Side-chain edits in a minibinder for a bacterial ester cyclase

The target is a bacterial ester cyclase: MADTEHDLESHYRAYLRALNERRLDDLVHFVRDTLTYNGEPMERRRYRDMIASDIAAVPDLRFDVGLLVVSGDQVACRLVFDCTPRHEFLGFVPDGGRVSFAEHVFYTFEDGRIATVWSLIDRDALARRLRRVSEG

The starting binder is: RRPTMLDYLKDALETAPPEIARAAWQQLEAEARARGESLEETAADPEFFLKLFADLIKARQRAQQ

All structures and effects on binding described here are inferred by computation, not observed in experiments.

1. What does A54Y+I57V do to helix 4 of the starting binder? The pair is predicted to be very harmful, so the start remains the working design. Y54 meets target W118 as alanine does, while the shorter V57 keeps target W118 and L120 but loses S119. Tyrosine may be too bulky beside the tryptophan, although this variant does not separate the edits.

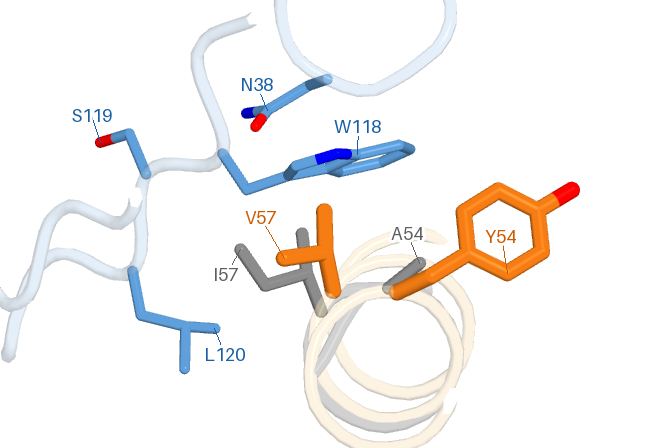
A54Y+I57V near target N38, W118, S119 and L120, with old side chains gray, new ones orange and target residues blue. Throughout, dashed lines are the polar contacts of just the one model drawn; a bond that most other predictions lack is treated as absent in the text.

2. How does M5I+D11I fare in helix 1? It ranks lower and is dropped. M5 reaches target V69, S71, A76 and F106, whereas the branched I5 reaches only V69. I11 rests against target R78 and H104 but cannot replace aspartate's salt bridge to the first or hydrogen bond to the second. Binder Y8 also loses its hydrogen bond to the backbone of target C77. Either edit could be responsible.

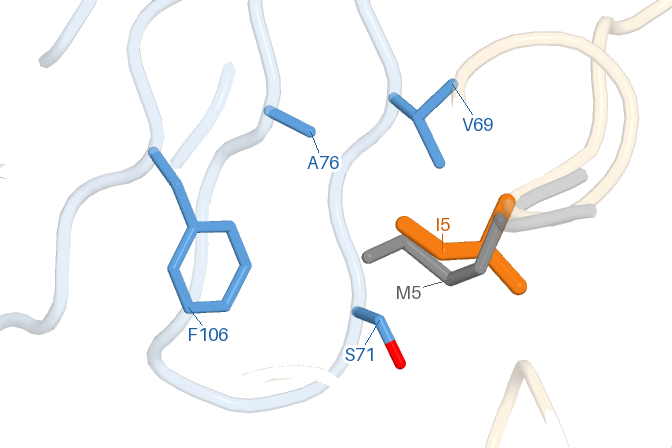
M5I with target V69, S71, A76 and F106.

3. What follows from R60Y, late in helix 4? The edit is predicted to be helpful and enters the working design. Both side chains lie against target L120, while binder Y8 loses its bond to target C77 and binder I57 its contact with target S119, so the contacts do not explain the gain. Removing a positive charge near target R123 is one possible reason.

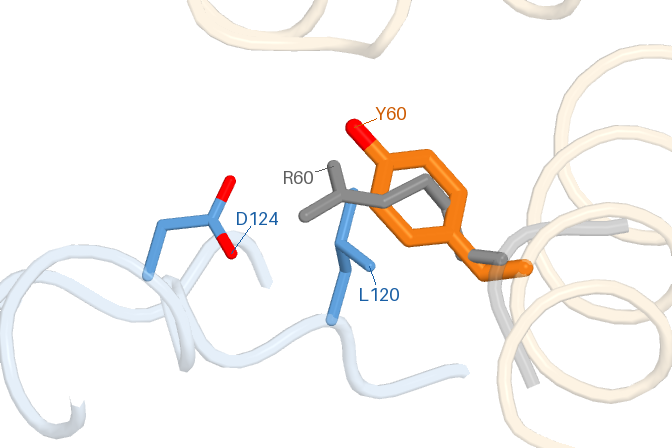
R60Y with target L120 and D124.

4. What happens when Y8F removes a hydroxyl from helix 1? The variant ranks higher, and F8 is kept. The ring still sits against target L67, A76, C77 and H104, giving up only a hydrogen bond to the backbone of V105. That bond may not repay the cost of taking a hydroxyl out of water and into this largely nonpolar patch.

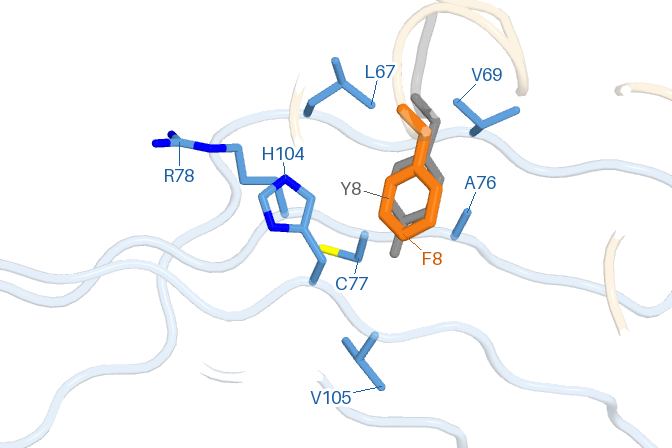
Y8F among target L67, V69, A76, C77, R78, H104 and V105.

5. How does helix 4 take the larger side chains of L50F+A54T? Together they are predicted to be harmful, and neither is retained. F50 adds target T108 to its contact with F106, and T54 stays on target W118. Some contacts form elsewhere, but binder M5, P46 and F53 lose target F106, Q74 and H104, respectively. The added bulk may shift how the helices sit on the target's strands.

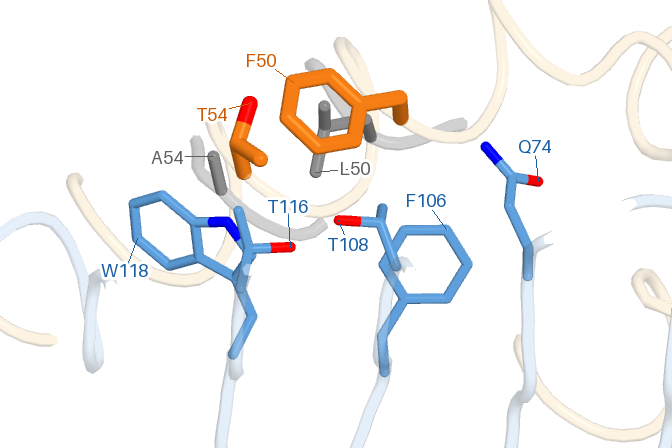
L50F+A54T beside target Q74, F106, T108, T116 and W118.

6. Where does D11S+I57V, which shortens a side chain in each of helices 1 and 4, rank? It ranks higher and becomes the working design. D11 by this stage merely rests on target H104, whereas S11 also hydrogen-bonds to it. V57 keeps target W118 and S119 but loses L120, and binder T15, K58 and Q64 gain target D122, W118 and R123, respectively. A small hydroxyl group may suit the histidine, though neither edit is tested alone. Since I57V also appears in variant 1, suspicion there leans toward A54Y.

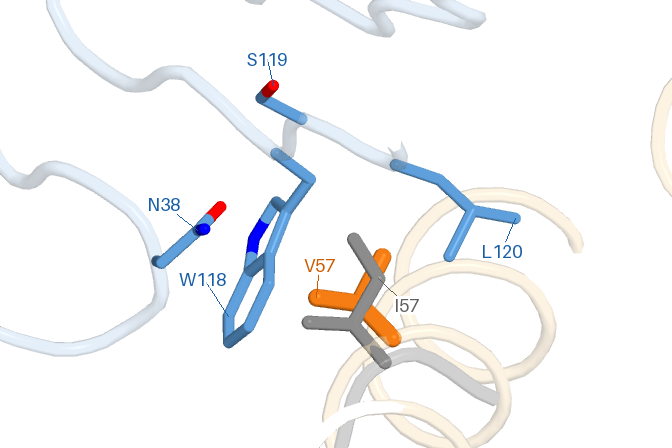
I57V with target N38, W118, S119 and L120.

7. What is the effect of F49M+F53P in helix 4? The variant ranks far lower and is discarded. M49 still meets target F106, while P53 keeps target F106 and W118 but loses H104. Binder L50 and K58 also lose contacts, although V57 gains some. Proline lacks the backbone NH needed for a helical hydrogen bond, making a distorted helix a plausible cause.

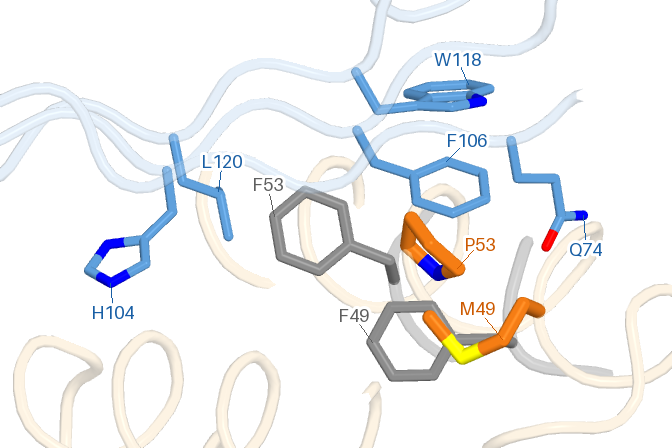
F49M+F53P near target Q74, H104, F106, W118 and L120.

8. And what of F49V on its own? It is predicted to be harmless but offers no clear gain, so F49 stays. Valine touches target F106 as phenylalanine does, and binder F53 picks up target V105 and L120. Position 49 apparently does not need an aromatic ring.

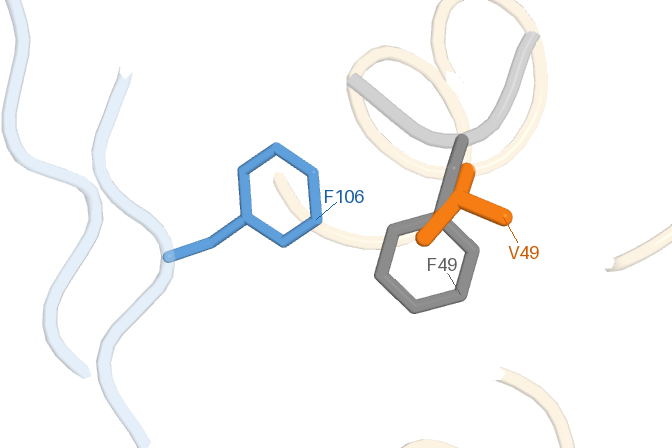
F49V beside target F106.

9. What does a negative charge do in helix 4, through Y60E? The ranking hardly moves, and the working design keeps Y60. Glutamate lies against target L120, as tyrosine does. With two such different residues doing equally well, the benefit of R60Y may come more from losing arginine than from gaining a ring.

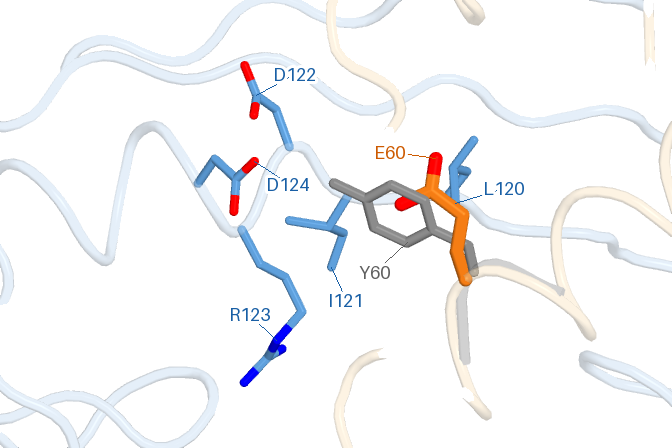
Y60E with target L120, I121, D122, R123 and D124.

10. How do the aromatic swaps F8W+F49Y, in helices 1 and 4, turn out? They are predicted to be very harmful and are left behind. W8 keeps target L67, A76, C77 and H104 and adds a hydrogen bond to the C77 backbone. Y49 stays on target F106, while binder L50 loses target T108. These small changes do not explain so large a drop; crowding at position 8 or a buried hydroxyl at 49 might.

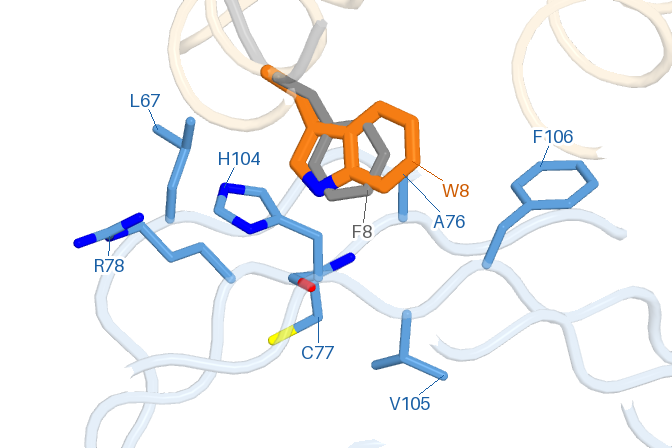
F8W among target L67, A76, C77, R78, H104, V105 and F106.

11. What comes of T4V, in the loop before helix 1? The variant ranks about level with the working design, which retains T4. Both threonine and the similarly shaped valine only graze target V69, probably too lightly for their difference in polarity to matter.

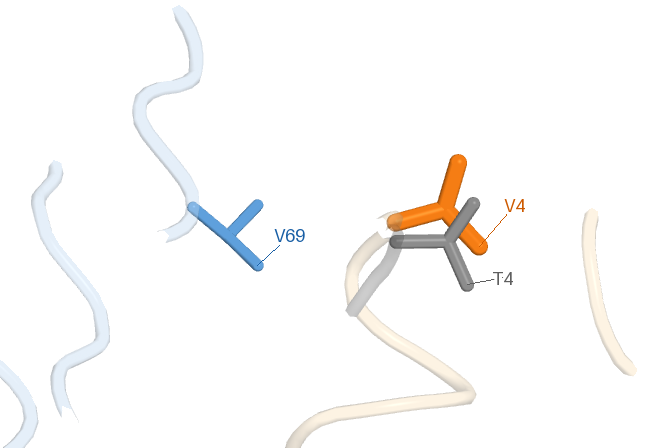
T4V near target V69.

12. How does F53I, in the middle of helix 4, compare? The edit is predicted to be harmless, though it is not adopted. I53 holds target F106 and W118 but loses H104, while binder F8 trades target L67 for V105 and F106. Proline keeps the same partners as isoleucine in variant 7, which suggests that the trouble there lies in the backbone more than in the missing ring.

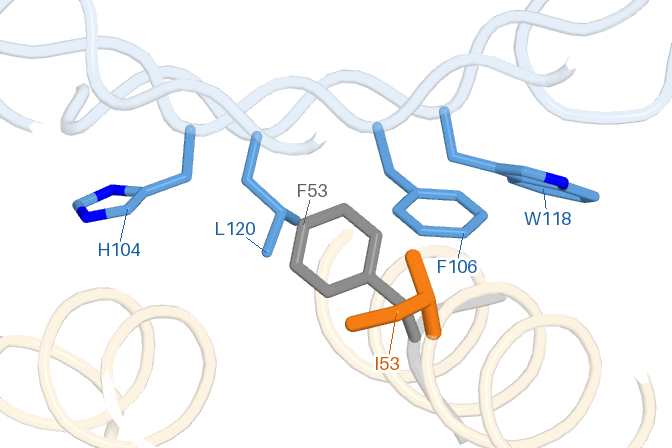
F53I with target H104, F106, W118 and L120.

13. What results from F8N+F49Y, in helices 1 and 4? This pair ranks far lower and is set aside. The binder cannot be placed reliably on the target, so its new contacts are unknown. Small, polar asparagine is probably a poor substitute for a ring lying on target L67, A76, C77 and H104. However, F49Y is shared with variant 10 and could contribute to both drops.

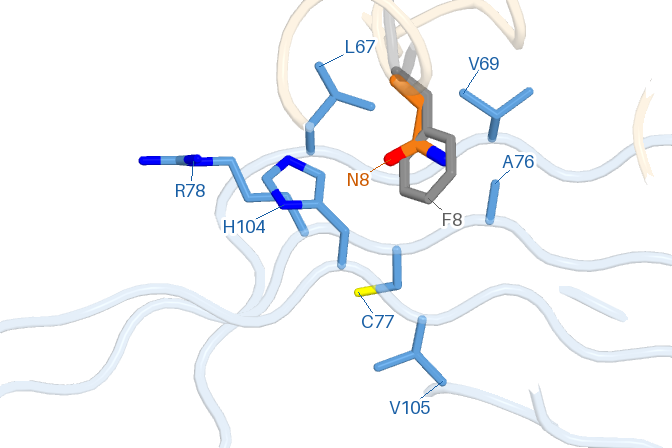
F8N laid onto the working design's pose, with target L67, V69, A76, C77, R78, H104 and V105.

14. What about A16V+Q61Y, in the loop after helix 1 and near the end of helix 4? The pair is predicted to be helpful, and both edits are carried forward. A16 has no stable partner, but V16 reaches target L120. Where Q61 only brushes target N38, Y61 lies against target R123 and hydrogen-bonds to the backbones of S119 and I121. Binder F53 and V57 also gain target L120. Both the fuller cover of that leucine and the new bonds may contribute.

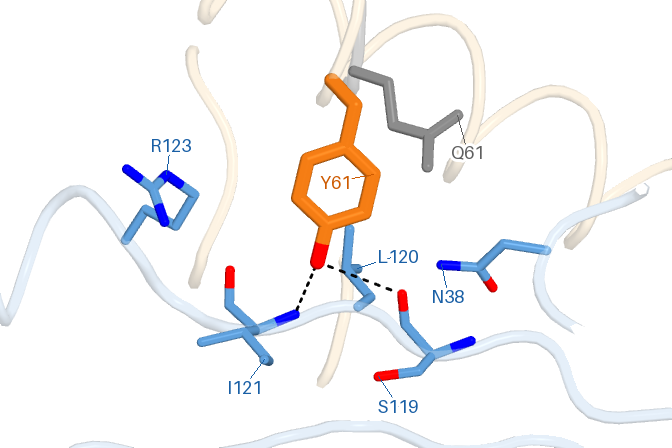
Q61Y with target N38, S119, L120, I121 and R123.

15. How does R2K+A12S, in the opening loop and helix 1, affect the ranking? It makes little difference, and the working design stands. Neither residue at position 2 has a lasting target contact, and S12 keeps alanine's packing and backbone hydrogen bond with target H104. Farther off, binder Y60 shifts its hydrogen bonding from target D124 to I121, and binder Y61 loses target R123, with no evident net cost.

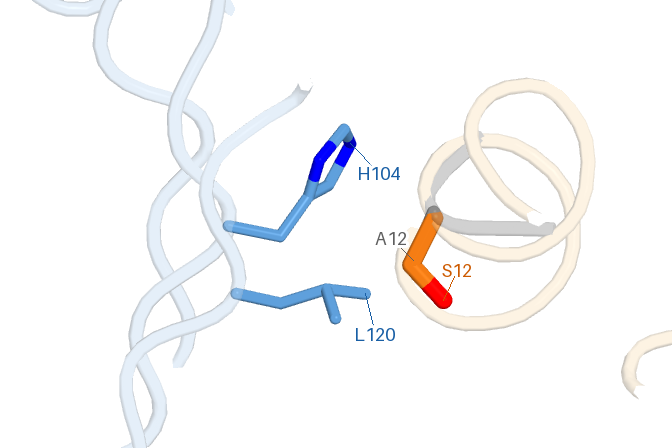
A12S beside target H104 and L120.

16. What does F53H+K58R do in helix 4? The pair is predicted to be harmless, but brings no clear advantage and is not kept. H53 retains target H104, F106 and W118, loses L120, and adds a hydrogen bond to the W118 backbone. R58 leans on target W118 as lysine does. The new bond may offset the lost nonpolar contact.

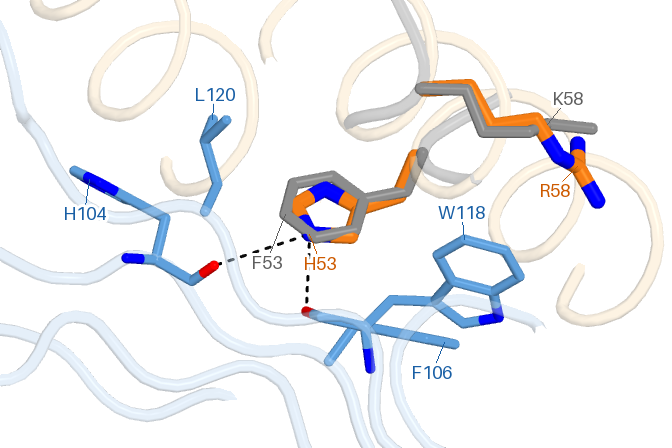
F53H+K58R with target H104, F106, W118 and L120.

The best design overall is variant 14, which carries Y8F+D11S+A16V+I57V+R60Y+Q61Y. It ranks far higher than the start, and its interface is predicted with confidence.

Its sequence is: RRPTMLDFLKSALETVPPEIARAAWQQLEAEARARGESLEETAADPEFFLKLFADLVKAYYRAQQ

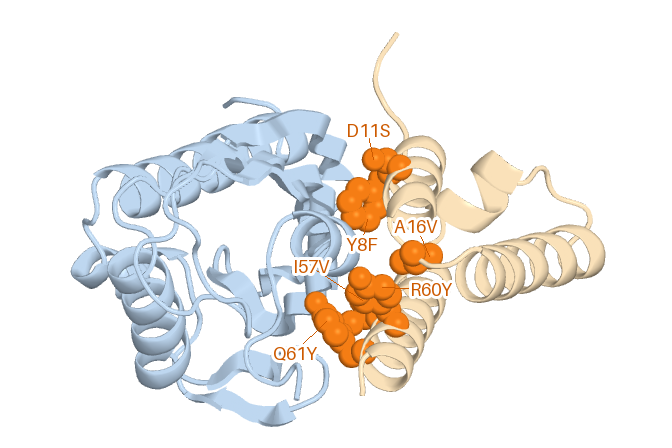
The whole final complex, with the target pale blue, the binder pale orange and side chains that differ from the start as orange spheres.

Against this target, the predictions favor nonpolar cover of the strands, bordered by hydrogen bonds. In helix 1, that means methionine at 5 across target V69, A76 and F106, phenylalanine at 8 on target L67, A76, C77 and H104, and small residues at 11 and 12, with S11 bonding to target R78 and H104. In helix 4, hydrophobic residues at 49 and 50 cover target F106, while 53, a small 54 and 57 gather around target W118. Position 49 accepts phenylalanine or valine, and 53 accepts phenylalanine, isoleucine or, alongside K58R, histidine. Around target L120, the predictions favor tyrosine or glutamate over arginine at binder position 60, and valine at 16 together with a tyrosine at 61 that reaches the target backbone.

The predictions disfavor proline within helix 4, added bulk at 50 and 54, isoleucines at 5 and 11, and tryptophan or asparagine at 8 combined with tyrosine at 49. Each of these cautions comes from paired edits, so the share of any single edit remains uncertain.